Student: The target is FluC, a fluoride-specific ion channel from Neisseria. Its sequence, possibly just one domain, is: MPANFFAIIVGAAFGALFRHAFSVWFAGTSAWLAFGTLIANWTGAYLIGLIASVLEYFPHFSPNWRLLLITGFLGSLTTFSGFSLEIIGMLQEQRWAAAVTTASLHLFGSLFLTVLGIETVQLFR

The starting design, an 89-residue minibinder, is: RIRMIIILLFLLDIMIKNLEAFKKEVEDDLKKLDKEIKKTGGDKDIVEKREELEDAIEEVSFFIKFFKKVKKFLKKILKKKIKKKKKKQ

Where do they meet?

Tutor: Binder helix 1 lies along a mostly hydrophobic helical stretch of the target, from A97 to E119. Binder helix 2 touches that stretch too, and reaches the target's loop at S30, A31 and W32. Every structure and binding change here is computed, not measured. Each step is compared with the parent, meaning the best design so far.

Student: The first mutation is E59L. Binder E59, in helix 2, hydrogen-bonds to target S30, W32 and the A31 backbone. Should E59L be considered a gain-of-binding variant?

Tutor: No, the predicted loss is large. Leucine rests against target W32 and F35, but its side chain cannot hydrogen-bond. The loop seems to need a polar partner here.

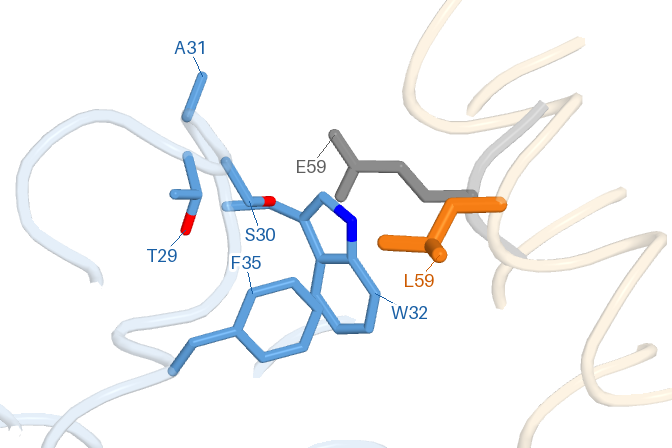
Binder E59L by target S30, A31, W32 and F35, with the old side chain gray, the new one orange and target residues blue. The close-ups each come from a single predicted structure, whose polar contacts are dashed; the text follows the consensus of the predictions, so the two can differ.

Student: Binder N18, in helix 1, hydrogen-bonds to target S104 and has a backbone hydrogen bond with T101. Would N18D tighten or loosen the grip?

Tutor: Neither, the prediction suggests. Aspartate keeps both bonds, probably because it is similar in shape and can also accept a hydrogen bond. The parent stays.

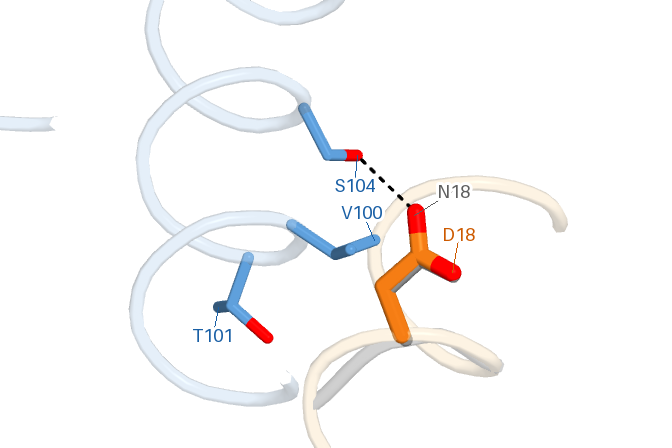
Binder N18D by target V100, T101 and S104.

Student: Binder L11 lies against target F108, L111 and F112. If the parent acquires L11Q, which direction would binding move?

Tutor: Downward, in the model. Glutamine touches the same three residues and adds a hydrogen bond to the F112 backbone, but that may not repay burying an amide among greasy side chains.

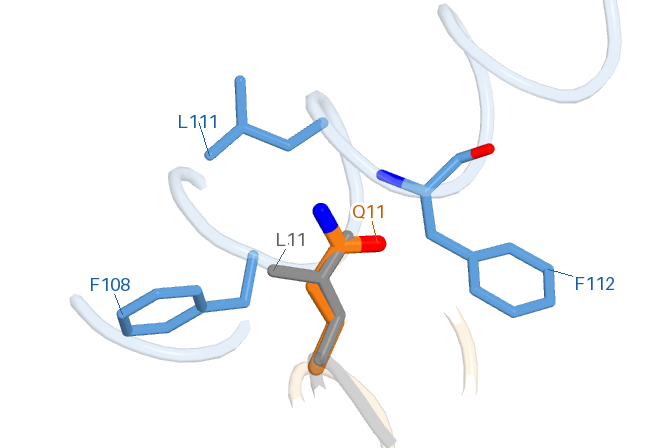
Binder L11Q by target F108, L111 and F112.

Student: Binder I14 touches target F108. Should I14N count as a gain-of-binding variant?

Tutor: No, it is predicted to lose binding. Asparagine still meets F108, but is presumably a poorer partner for the ring. Farther away, binder E59 loses its bond to the target's A31 backbone.

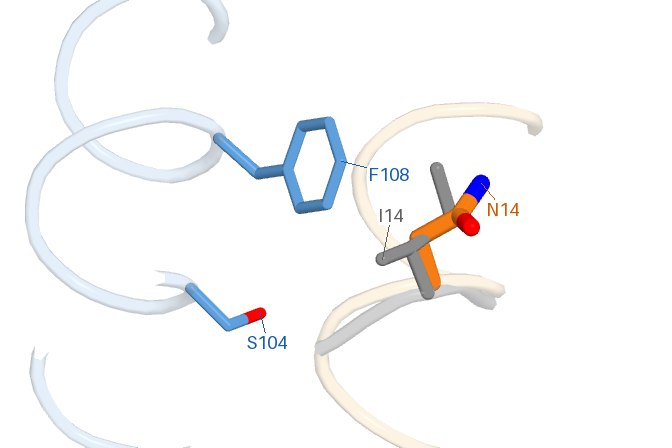
Binder I14N by target S104 and F108.

Student: Next come I14V, M15S and N18S together. Binder I14 meets target F108, M15 covers L105, F108 and G109, and N18 bonds to T101 and S104. Tighter or looser?

Tutor: Far looser, by prediction, and the model cannot place the binder reliably. Shrinking three side chains may hollow out the middle of the interface, though their shares can't be separated.

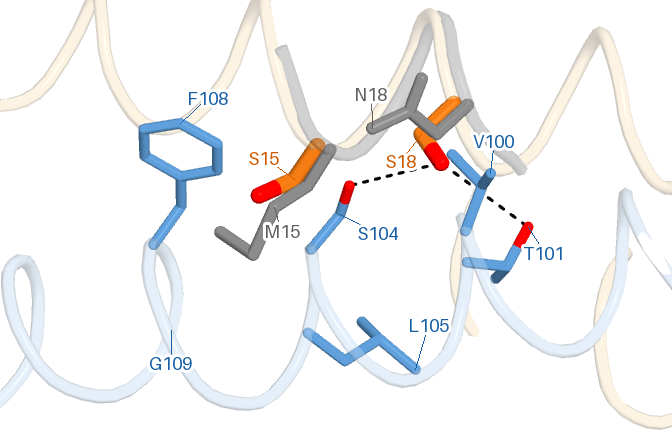
Binder N18S and M15S by target T101, S104, L105, F108 and G109.

Student: Binder R1, at the chain's start, forms a salt bridge with target E119. Suppose R1Y joins I14T and N18Y, at the positions facing target F108 and S104. Which way does binding move?

Tutor: The computed direction is downward. Binder Y1 touches E119 without the salt bridge, and T14 still meets F108. Y18 lies on V100 and S104 and keeps the backbone bond with T101, but drops the bond to S104. The lost polar pairings may matter, but no mutation is isolated.

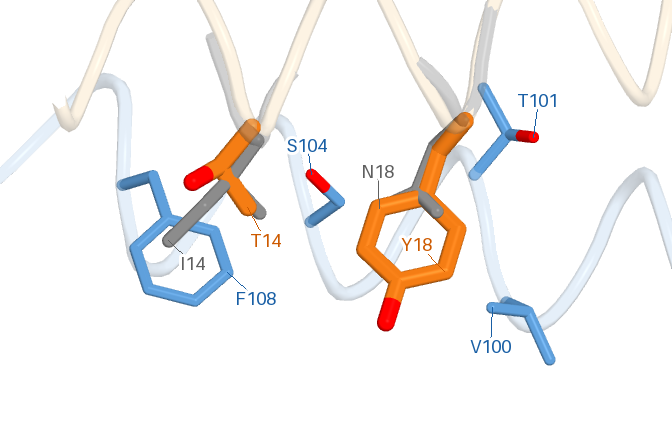
Binder N18Y and I14T by target V100, T101, S104 and F108.

Student: Binder L8 touches target F112 and V115, L12 touches F112, and M15 spans L105, F108 and G109. Do L8M, L12E and M15R make a gain-of-binding variant?

Tutor: No, predicted binding falls sharply, and no dependable arrangement emerges. Two new charges facing a hydrophobic surface are a plausible cause, though all three changes arrive together.

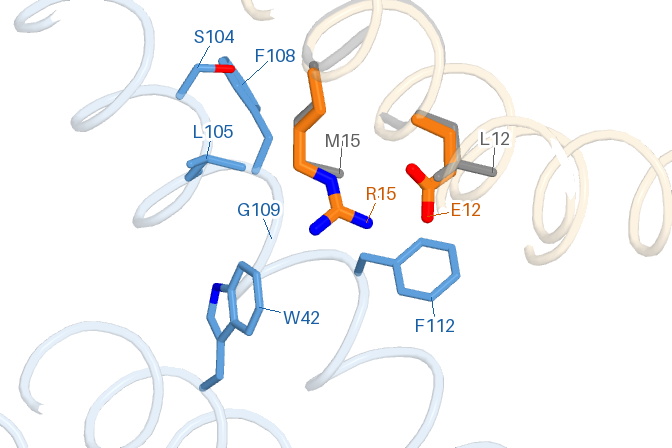
Binder M15R and L12E by target L105, F108, G109 and F112.

Student: Would L12E alone, replacing that leucine beside target F112, tighten or loosen the grip?

Tutor: Loosen it, the model says. Glutamate still reaches F112, but a carboxylate likely pays for shedding water there. The drop is smaller than with the triple, so L8M, M15R or both probably added to that one.

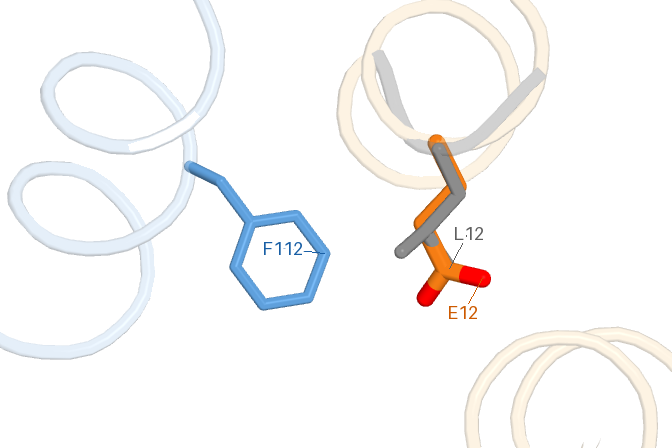
Binder L12E by target F112.

Student: Now L12R, F22S and D55S. Binder L12 meets target F112, F22 nestles among W32, A97, A98 and T101, and D55 grazes A31. Where would binding go?

Tutor: Steeply downward, as predicted. Binder R12 only brushes F112, and S55 has no lasting contact. S22 touches A97 and hydrogen-bonds to T101, but gives up W32 and A98. Losing the ring and charging position 12 could both contribute.

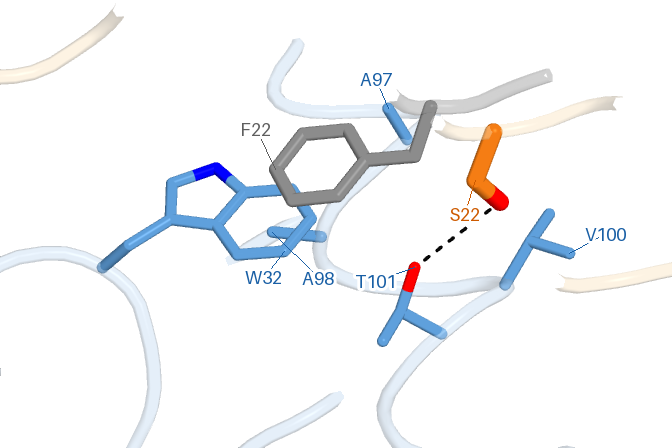
Binder F22S by target W32, A97, A98 and T101.

Student: Binder E52, in helix 2, only skims target A31. Should E52D be considered a gain-of-binding variant?

Tutor: No, predicted binding is neutral. Aspartate keeps the charge and the faint contact, so little seems to depend on side-chain length at this edge. The starting design remains the parent.

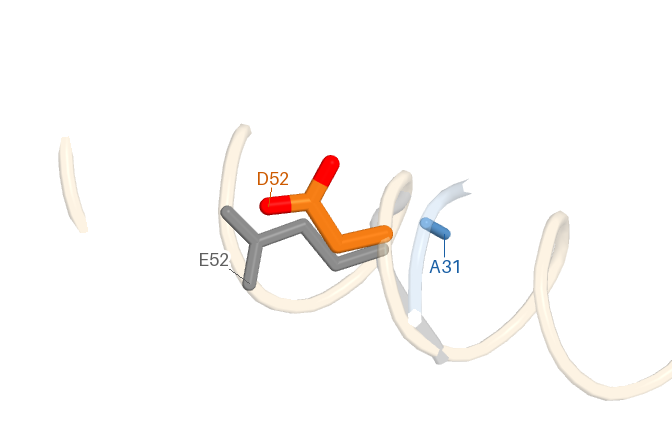
Binder E52D by target A31.

Student: Binder L8 rests on target F112 and V115. Would L8T tighten or loosen the grip?

Tutor: Loosen it greatly, in the prediction. Threonine hardly reaches either residue, while binder L11 loses target F112 and binder M15 loses G109. A short, beta-branched side chain probably leaves a gap that unsettles its neighbours.

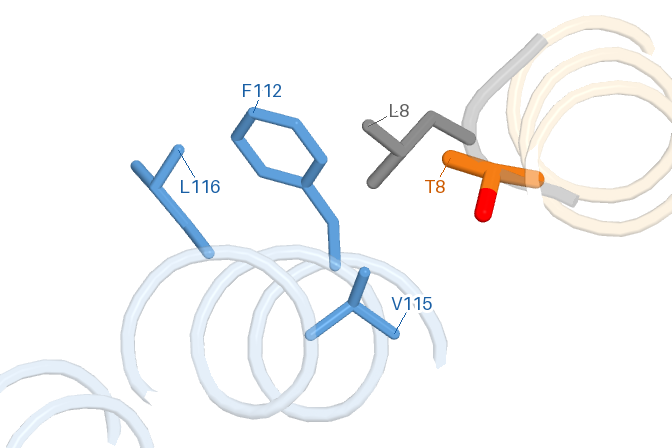
Binder L8T by target F112, V115 and L116.

Student: If the parent acquires M15V, replacing the methionine across target L105, F108 and G109, which direction would binding move?

Tutor: Far downward, the model suggests. Valine keeps only F108. Glycine has no side chain, so G109 leaves a hollow that long, flexible methionine can apparently reach into. Being hydrophobic is not enough.

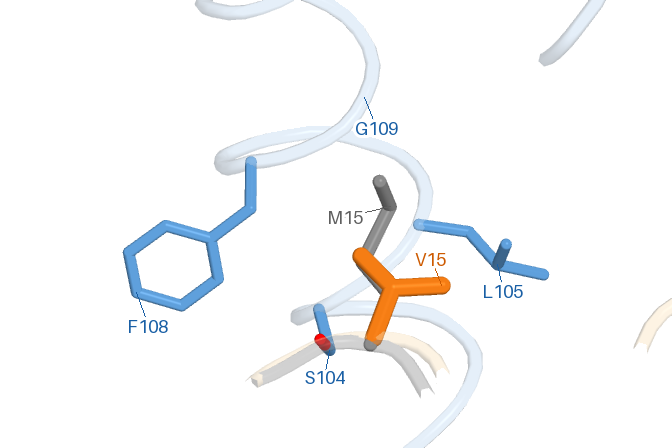
Binder M15V by target L105, F108 and G109.

Student: Binder A56, in helix 2, lightly brushes target A31 and W32. Should A56E count as a gain-of-binding variant?

Tutor: Yes, it is predicted to gain binding. Glutamate lies against A31 and W32 and forms a salt bridge with target R95. Its length and charge likely reach a partner that alanine could not. This becomes the parent.

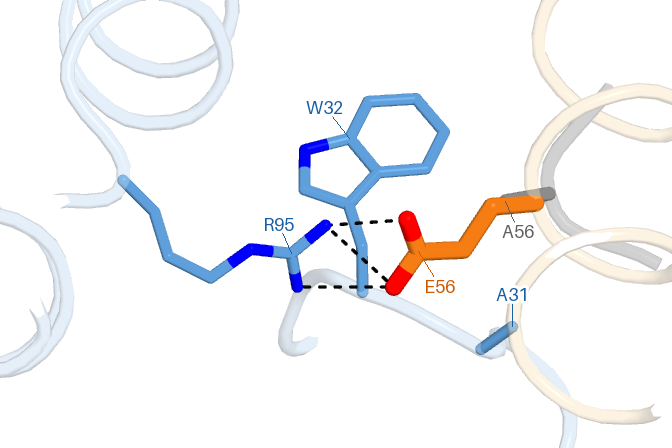
Binder A56E by target A31, W32 and R95.

Student: In this parent, binder L8 touches target F112, V115 and L116, F22 sits among W32, A97, A98 and T101, and F63 grazes W32, F35 and W42. Would L8M, F22H and F63M tighten or loosen the grip?

Tutor: Neither, by prediction. Binder H22 keeps the ring's contacts and adds a hydrogen bond to T101, M63 settles against W32 and F35, and M8 loses L116. Gains and losses may cancel, and the parent stays.

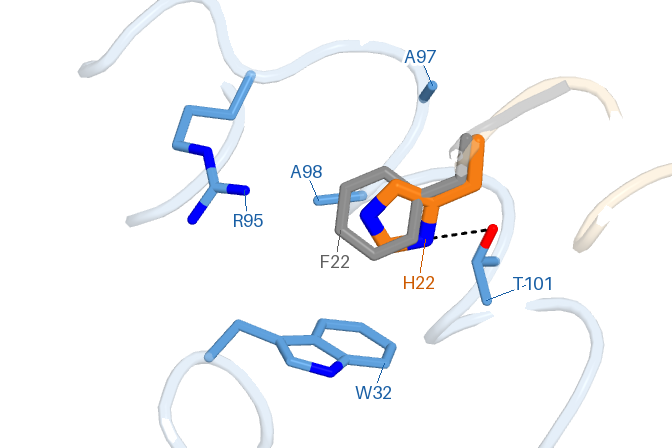
Binder F22H by target W32, A97, A98 and T101.

Student: Next are L8I, F22M and E56W, replacing the leucine by target F112, the ring by W32 and the glutamate paired with R95. Which way would binding move?

Tutor: Sharply downward in the model, which finds no trustworthy placement. Tryptophan cannot form the salt bridge, methionine lacks a ring, and isoleucine is beta-branched. Any of these could be responsible.

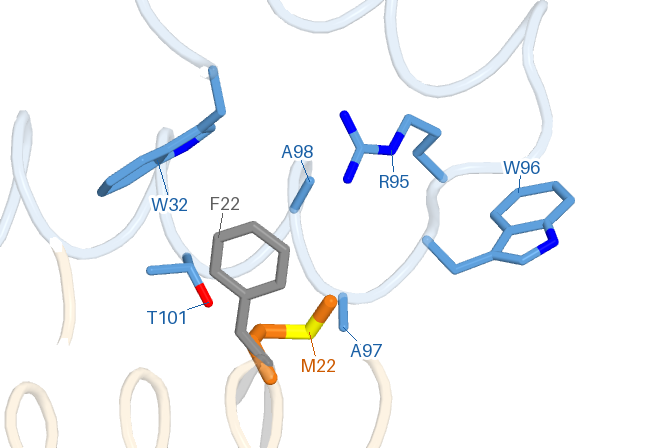
Binder F22M by target W32, A97, A98 and T101, with the variant laid onto the parent's pose.

Student: Binder E56 touches target A31 and W32 and pairs with R95. Is E56N alone a gain-of-binding variant?

Tutor: No, it loses predicted binding. Asparagine keeps only W32, and binder E59 loses its hold on target A31. Both alanine and asparagine trail glutamate, suggesting that the salt bridge matters and polarity alone won't do.

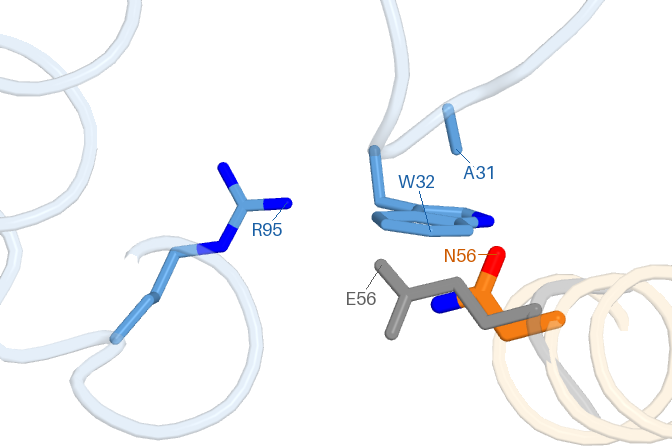
Binder E56N by target A31, W32 and R95.

Student: Now L8M, L11T and F22H. Binder L8 meets target F112, V115 and L116, L11 meets F108, L111 and F112, and F22 meets W32, A97, A98 and T101. Tighter or looser?

Tutor: Tighter, the prediction says, and this becomes the parent. Binder M8 and H22 keep those contacts, and H22 hydrogen-bonds to T101. T11 touches only F108, while binder F63 gains target L105 and binder V70 gains F112.

Student: Does L11T get the credit, since the other two appeared in a neutral step?

Tutor: Not necessarily, because that step also carried F63M. A smaller residue at 11 may let helix 2 settle closer, which glutamine might not allow, but only the combination is supported.

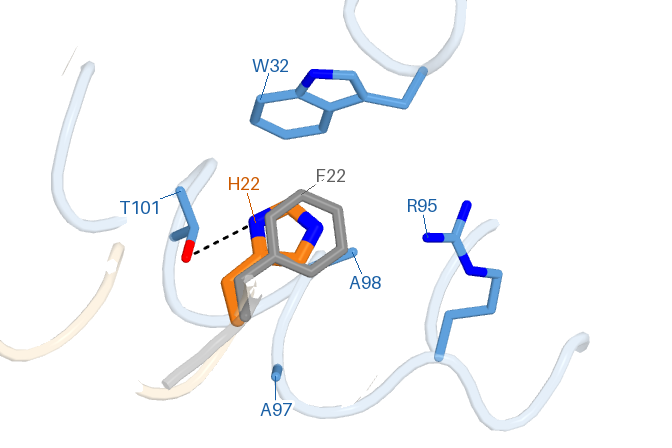
Binder F22H by target W32, R95, A97, A98 and T101.

Student: Binder M4 touches target V115 and E119, M8 covers F112, V115 and L116, and H22 sits by W32 and bonds to T101. If the parent acquires M4S, M8V and H22V, where would binding go?

Tutor: Far downward, as modelled, with no reliable bound arrangement. All three side chains shrink, probably weakening both ends of helix 1's contact, though none can be singled out.

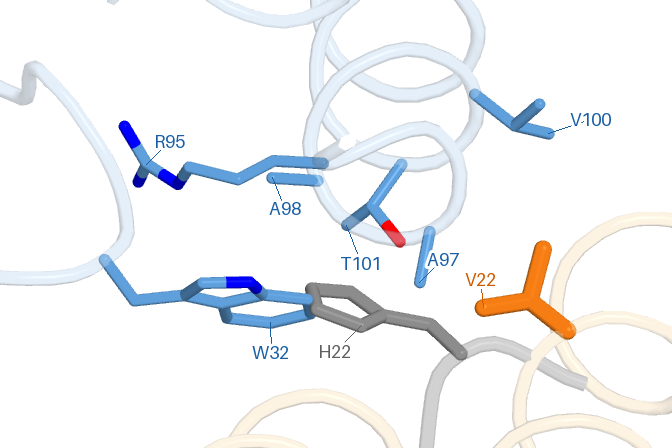
Binder H22V by target W32, A97, A98 and T101.

Student: Which design is best overall?

Tutor: The one carrying A56E, L8M, L11T and F22H. It is predicted to bind better than the start, with a confidently modelled interface. Its sequence is: RIRMIIIMLFTLDIMIKNLEAHKKEVEDDLKKLDKEIKKTGGDKDIVEKREELEDEIEEVSFFIKFFKKVKKFLKKILKKKIKKKKKKQ

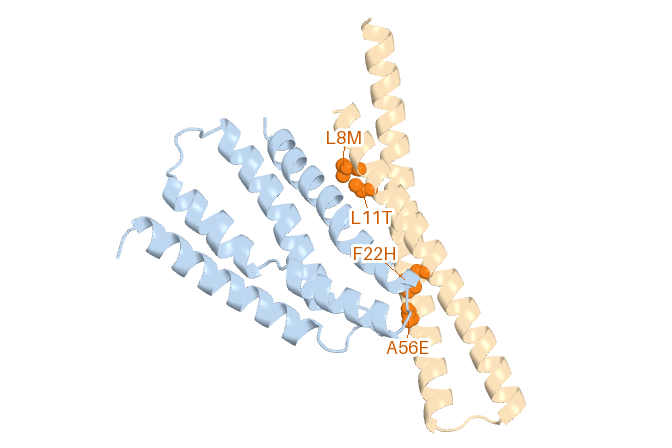
The final complex, with the target pale blue, the binder pale orange and side chains that differ from the start as orange spheres.

Student: So what does this target want from a binder?

Tutor: Along the target's hydrophobic stretch from L105 to L116, the predictions favor leucine or methionine at binder position 8, methionine at 15, leucine at 12 and isoleucine at 14. Position 11 accepts threonine, at least alongside M8 and H22. Position 18 suits asparagine or aspartate, bonding to target S104, and 22 suits a phenylalanine or histidine ring between target W32 and T101. At the target's loops, they favor glutamate at binder 59 for hydrogen bonds and at 56 for the salt bridge with R95.

They argue against short, beta-branched residues at 8 or 15, charge at 12, glutamine at 11, asparagine at 14, and giving up either of those glutamates.